Scientist: How does a small helical protein grip a surface of strands and loops where greasy side chains lie among polar and acidic ones? Covering the greasy ones can cost their neighbours hydrogen bonds to water. Our target is a carboxypeptidase regulatory-like domain-containing protein from Nippostrongylus brasiliensis, possibly just one domain of it.

The target sequence is: MIIGVLGVLLTLQPITAKSVTGTLMCGDKPYPNAKVQLEGTDSMLLWHHISQLTMSDASGKFSVTFDRVPANSMYLSVTHKCNYHGECVLSRAHYFDLKEASAKDSLSVTLDLADDSLGAESCD

The starting binder, 63 residues long, is: MEAEEVLYALKNAPPKERLRAVFYGMYMLFKLEKAKKEGYPEAERLMKEIEEEIRRVKEIMRR

In silico complex, binder last:
Amino acid sequence: MIIGVLGVLLTLQPITAKSVTGTLMCGDKPYPNAKVQLEGTDSMLLWHHISQLTMSDASGKFSVTFDRVPANSMYLSVTHKCNYHGECVLSRAHYFDLKEASAKDSLSVTLDLADDSLGAESCD
Amino acid sequence: MEAEEVLYALKNAPPKERLRAVFYGMYMLFKLEKAKKEGYPEAERLMKEIEEEIRRVKEIMRR
């Protein structure tokens, strides 16, 4: 493919790949293998995925990329079993300030999944 | 806006949309708490309604 010279005219235009990175904790320990995906709405409750699905790694870290900020809401959807002993999973959302997300190329967040008040049990 | 739409979603979400309705409800509570501090007269009533519907939906989801 093109190597290193592409776009004196076209590829020097910014490809505005924005990102959310972060670390998931379960109390004092990093939490691996949580499912992480950005979602959002442009109006009312018409939601959609805005990033690919990924998993937190052994250090609890994740990274997702996206191209644009939705008009109404943007949140990180996290599915996990931190401190959970039932037959399903726990899912939570972390909402972003849309002005900040629009202004920055990268957002960073650390979430403690042991904070049960921020999520709900989900039996898919 | 939004608060009434969230209440509608909590009351009417089909099973596979209930988790997202709960997410919207919790976010709306955060926004309404700020509105209450700014003196919006309907904020507390709406918060109570949304809290009740969230509780109801969570109970349904546990079954």

Colleague: Every structure and binding outcome here is computed, and none is measured. The binder's second helix makes most of the starting contacts, with the first and third helices reaching the target's loops.

Scientist: With that design as the baseline, what does Leu19→Lys do?

Colleague: It is predicted to bind more weakly. Leu19, on the second helix, rests against the target's Ser91, whereas the lysine variant has no reliable placement on the target. A flexible, charged side chain may be a poor substitute for compact hydrocarbon there. Leu19 stays.

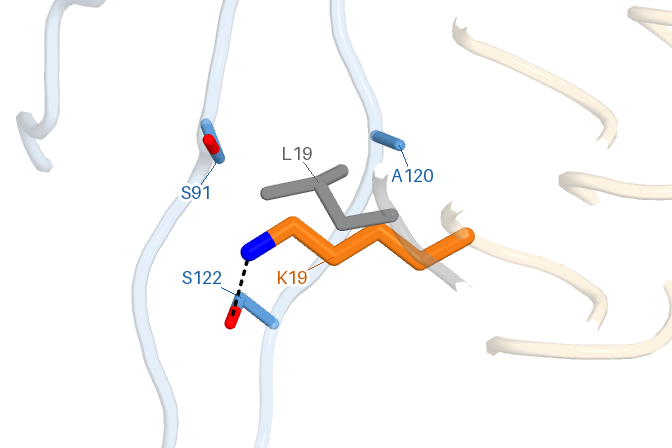
Leu19→Lys near the target's Ser91, Ala120 and Ser122, with the old side chain gray, the new one orange and target residues blue. The close-ups each come from a single predicted structure, whose polar contacts are dashed; the discussion ignores those that don't recur across predictions.

Scientist: And Phe23→Ile, further along that helix?

Colleague: Predicted affinity falls. Phe23 lies across the target's strands, touching Tyr75, Ser91, Arg92, Ala93 and Tyr95, and with isoleucine the binding mode becomes uncertain. Both residues are hydrophobic, so the broad, flat shape of the ring probably matters. We keep phenylalanine.

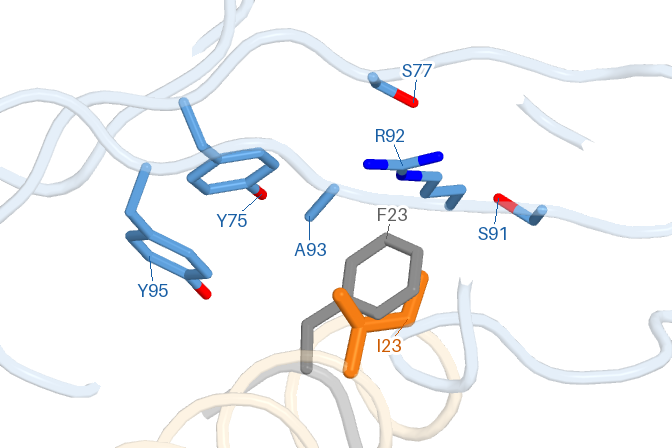
Phe23→Ile with the target's Tyr75, Ser91, Arg92, Ala93 and Tyr95.

Scientist: How does the round pairing Met26→Tyr with Tyr27→Phe come out?

Colleague: It is predicted to bind much more tightly, and becomes the baseline. Both positions are on the second helix. Tyr26 keeps methionine's contact with the target's Leu118, and also meets Gly119 and hydrogen-bonds to its backbone. Tyr27 leans on the target's Tyr95, while Phe27 reaches Met44, Asn72 and Ser73 as well, perhaps settling better without a hydroxyl to accommodate.

Elsewhere, the binder's Lys31 gains the target's Met44 and Asn72, and its Met61 gains Ser122, although its Arg20 loses a salt bridge to Glu39. This round cannot divide the credit between the mutations.

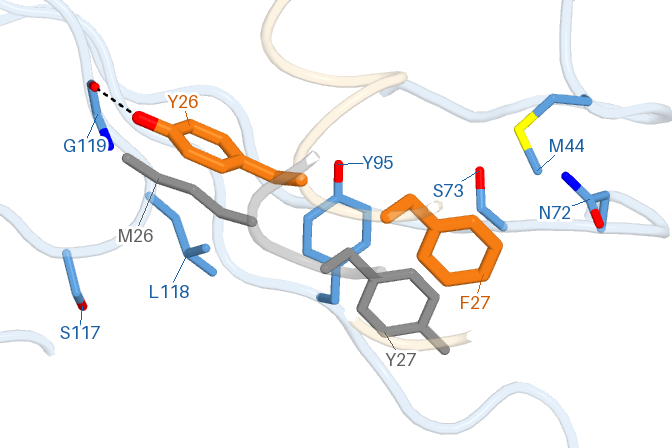
Met26→Tyr and Tyr27→Phe with the target's Met44, Asn72, Ser73, Tyr95, Leu118 and Gly119.

Scientist: What about Ala9→Pro together with Leu19→Gln?

Colleague: That pair scores far below the baseline and is dropped. Ala9, on the first helix, only grazes the target's Leu45, and Leu19 still meets Ser91. No dependable complex emerges for the variant. Proline lacks the backbone NH that a helix needs, and glutamine makes position 19 polar, so either could be responsible.

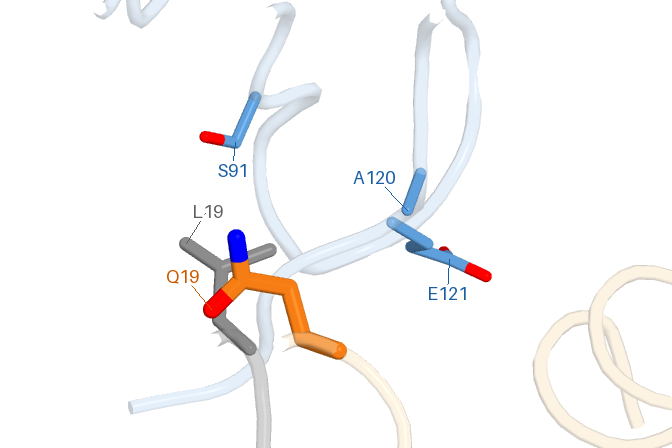
Leu19→Gln near the target's Ser91, Ala120 and Glu121.

Scientist: Staying on the first helix, what happens with Glu5→Trp?

Colleague: Predicted affinity falls sharply, so the baseline stands. Glu5 has only a marginal contact with the target's Leu45, and the tryptophan variant finds no convincing pose. Losing so little contact doesn't explain the drop, though the rigid indole may be too bulky here.

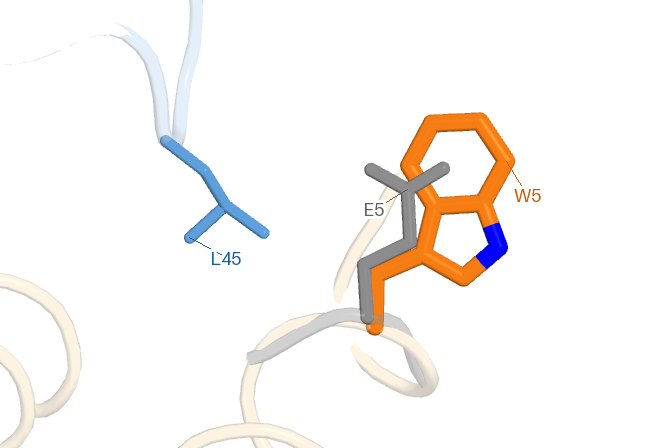
Glu5→Trp, laid onto the earlier design's pose, beside the target's Leu45.

Scientist: And Phe27→Gln?

Colleague: It is predicted to be very damaging, and Phe27 stays. Glutamine still touches the target's Met44, Ser73 and Tyr95, and forms hydrogen bonds with Thr41, Asn72 and Ser73, plus a backbone one with Tyr95. The binder's Arg20 even regains Glu39 and bonds to Tyr75, though its Met61 leaves Ser122.

Hydrogen bonds at an interface largely replace bonds to water, so their net value can be small. I infer that they cannot make up for a buried nonpolar ring.

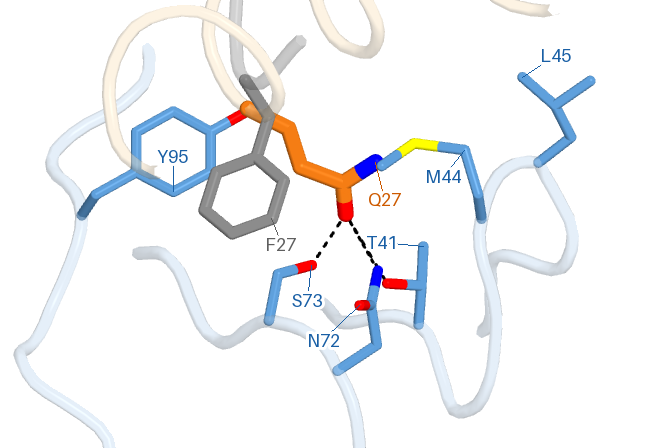
Phe27→Gln with the target's Thr41, Met44, Asn72, Ser73 and Tyr95.

Scientist: On the third helix, how does Lys58→His fare?

Colleague: The variant is predicted to bind far more weakly and is set aside. Lys58 lies against the target's Ala120 and hydrogen-bonds to the backbone of Gly119. With histidine, the binder's position is unresolved. Being shorter, stiffer and mostly uncharged, histidine may be unable to reach that backbone as lysine's amine does.

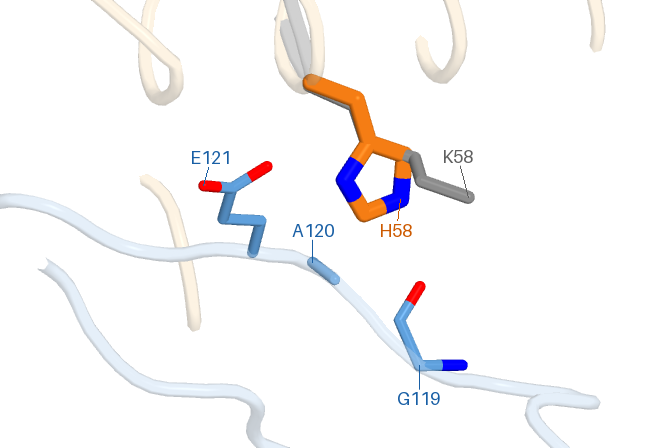
Lys58→His, laid onto the earlier design's pose, with the target's Gly119, Ala120 and Glu121.

Scientist: What comes of Arg20→Met with Phe23→Tyr?

Colleague: They score well below the baseline, and neither is kept. Arg20, on the second helix, rests on the target's Trp47, while Phe23 covers its strand patch and has a backbone hydrogen bond with Tyr95. The variant yields no trustworthy contacts. Methionine removes a positive charge that can favor an aromatic neighbour, and tyrosine adds a hydroxyl needing room and a partner, but their effects can't be separated.

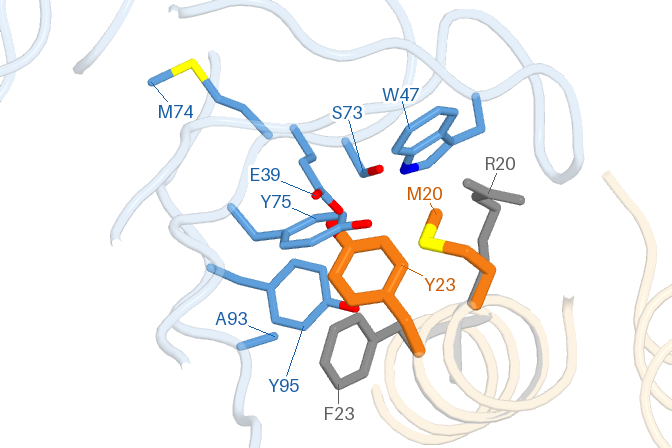
Arg20→Met and Phe23→Tyr, laid onto the earlier design's pose, with the target's Glu39, Trp47, Tyr75, Ala93 and Tyr95.

Scientist: And Leu19→His with Tyr24→Pro?

Colleague: This round is predicted to be severely damaging, so we discard it. In the baseline, Tyr24 sits against the target's Leu45 and hydrogen-bonds to its backbone, and Leu19 meets Ser91. The variant has no well-defined pose. Proline could distort the main binding helix, and histidine is another polar replacement for Leu19.

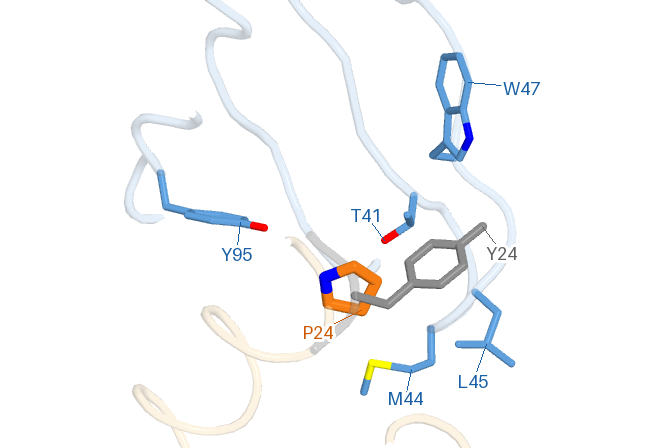
Tyr24→Pro with the target's Thr41, Met44, Leu45 and Trp47.

Scientist: What if Tyr26→Met restores the starting residue there?

Colleague: Predicted affinity falls steeply, and the binder no longer docks convincingly. Tyrosine offers a ring against the target's Leu118 and Gly119 and a hydroxyl for the Gly119 backbone, and methionine has neither. This isolates Tyr26 as important alongside Phe27, without telling us what Phe27 gains over tyrosine. Tyr26 remains.

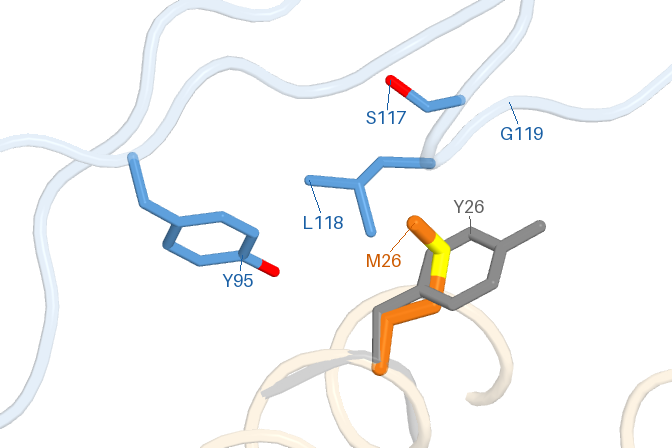
Tyr26→Met, laid onto the earlier design's pose, with the target's Tyr95, Leu118 and Gly119.

Scientist: How about Glu5→Met with Tyr24→Arg?

Colleague: Together they are predicted to be advantageous, and both enter the baseline. Met5 makes a proper contact with the target's Leu45, which glutamate only brushes. Arg24 trades tyrosine's hold on Leu45 for contact with Thr41 and Met44, including a hydrogen bond to the Met44 backbone. The binder also gains contacts from Glu17 to Trp47, from Met28 to Met44, and from Arg20 to Glu39, restoring that salt bridge.

Flexible methionine may fit where tryptophan cannot, and arginine offers both a hydrocarbon stem and a hydrogen-bonding tip. The gain belongs to the pair.

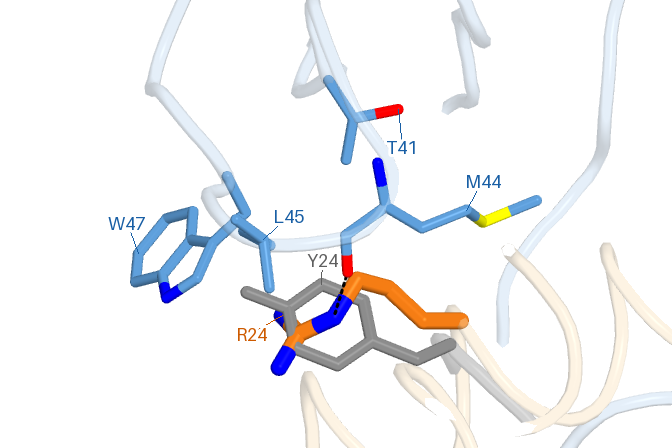
Tyr24→Arg with the target's Thr41, Met44, Leu45 and Trp47.

Scientist: What does Phe23→Tyr do alongside Arg62→Asn?

Colleague: That design is predicted to bind much more weakly and isn't kept. Arg62, on the third helix, lies against the target's Glu121 and forms a salt bridge with it, which short, neutral asparagine cannot do. Phe23 again gives up its place on the strands to a more polar ring. With no credible pose, and tyrosine never tried alone there, the blame stays open.

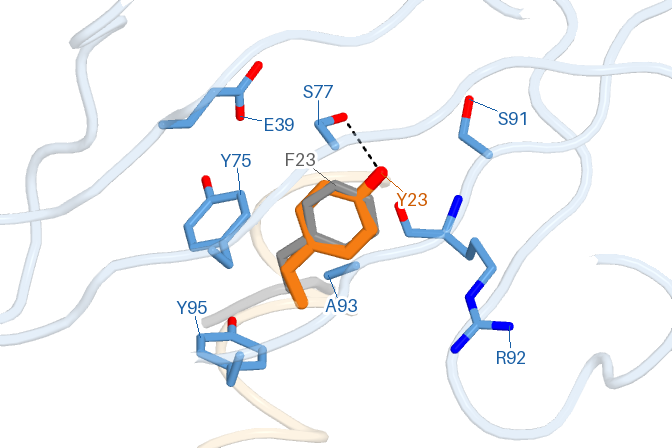
Phe23→Tyr with the target's Tyr75, Ser91, Arg92, Ala93 and Tyr95.

Scientist: And Phe23→Leu with Phe27→Gln?

Colleague: The pair scores far below the baseline, which carries on unchanged. It removes the rings that cover the target's Tyr75 and Ala93 on one hand and Met44 and Tyr95 on the other, and no clear binding mode remains. Gln27 alone is already predicted to be very damaging, so we learn little about leucine.

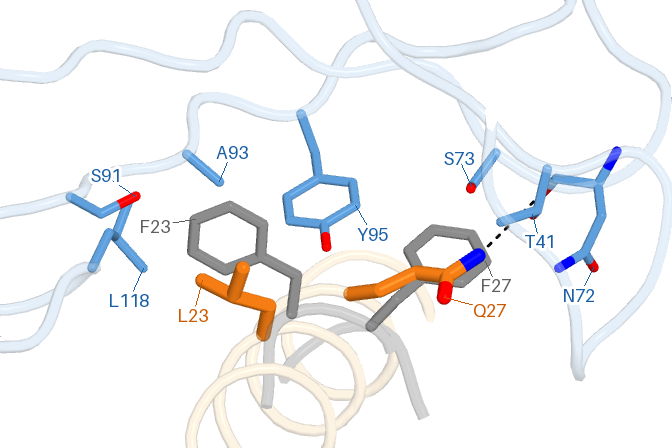
Phe23→Leu and Phe27→Gln with the target's Asn72, Ser73, Ser91, Ala93 and Tyr95.

Scientist: Then what about Phe23→Leu with Tyr26→Glu?

Colleague: Predicted affinity falls a long way, and both mutations are dropped. The variant's placement is too uncertain to read. Leucine lacks Phe23's flat face, while glutamate brings charge beside the target's Leu118 and cannot ordinarily donate tyrosine's hydrogen bond to Gly119. Either loss could account for it.

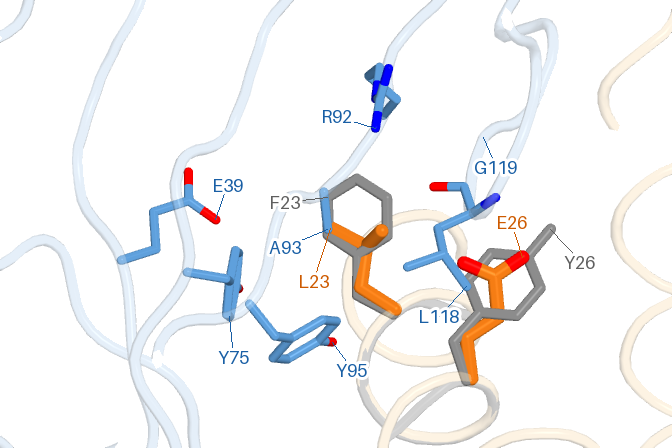
Phe23→Leu and Tyr26→Glu, laid onto the earlier design's pose, with the target's Tyr75, Ala93, Tyr95, Leu118 and Gly119.

Scientist: What does Ala9→Val do?

Colleague: It is predicted to bind more tightly, and becomes the baseline. Ala9 has no consistent target contact by now, whereas valine reaches the target's Leu45. The binder's Arg24 also gains a hydrogen bond to the Leu45 backbone. A little extra hydrocarbon seems to close a gap, even though valine suits helices less well than alanine.

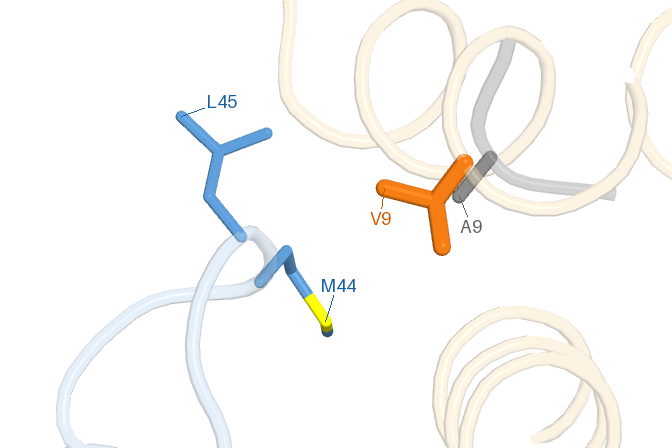
Ala9→Val with the target's Met44 and Leu45.

Scientist: And Met5→Glu with Met28→Asn?

Colleague: That combination is predicted to be highly damaging and is not adopted. Met5 rests on the target's Leu45, and Met28, on the second helix, lightly touches Met44. The variant loses any reliable pose. Polar replacements probably suit this greasy loop poorly, but earlier baselines do dock with Glu5, so Asn28 or the changed surroundings may contribute.

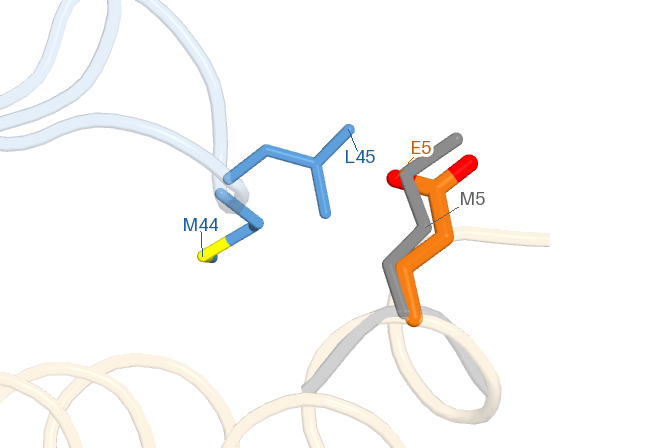
Met5→Glu, laid onto the earlier design's pose, with the target's Met44 and Leu45.

Scientist: Which design comes out best overall?

Colleague: The one carrying Glu5→Met, Ala9→Val, Tyr24→Arg, Met26→Tyr and Tyr27→Phe. It is predicted to bind far more tightly than the start, with a confidently modelled interface.

Its sequence is: MEAEMVLYVLKNAPPKERLRAVFRGYFMLFKLEKAKKEGYPEAERLMKEIEEEIRRVKEIMRR

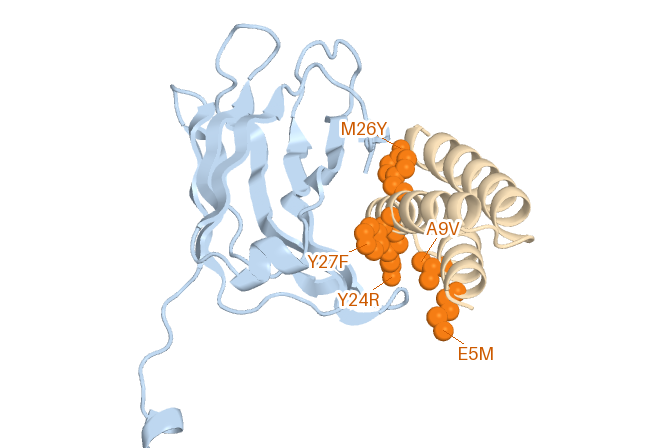
The whole final complex, with the target pale blue, the binder pale orange and side chains that differ from the start as orange spheres.

Scientist: So what does this target want from a binder?

Colleague: The predictions favor an aromatic centre on the second helix: Phe23 over the target's strands, Phe27 against its Met44 and Tyr95, and Tyr26 on its Leu118 and Gly119. Nearby, they favor nonpolar Leu19 against the target's Ser91. The greasy loop at the target's Met44 and Leu45 suits moderately sized hydrophobic residues, Met5 and Val9, with Arg24 bonding to its backbone.

Long, positive side chains complete the modelled interface: Lys58 at the target's Gly119, Arg20 at its Glu39 and Trp47, and Arg62 at its Glu121. None of the arginines is tested alone.

The predictions argue against losing the central rings, even in exchange for hydrogen bonds, and against lysine at 19, tryptophan at 5 and histidine at 58. Helical prolines and tyrosine at 23 also look unwise, though that evidence comes only from paired mutations.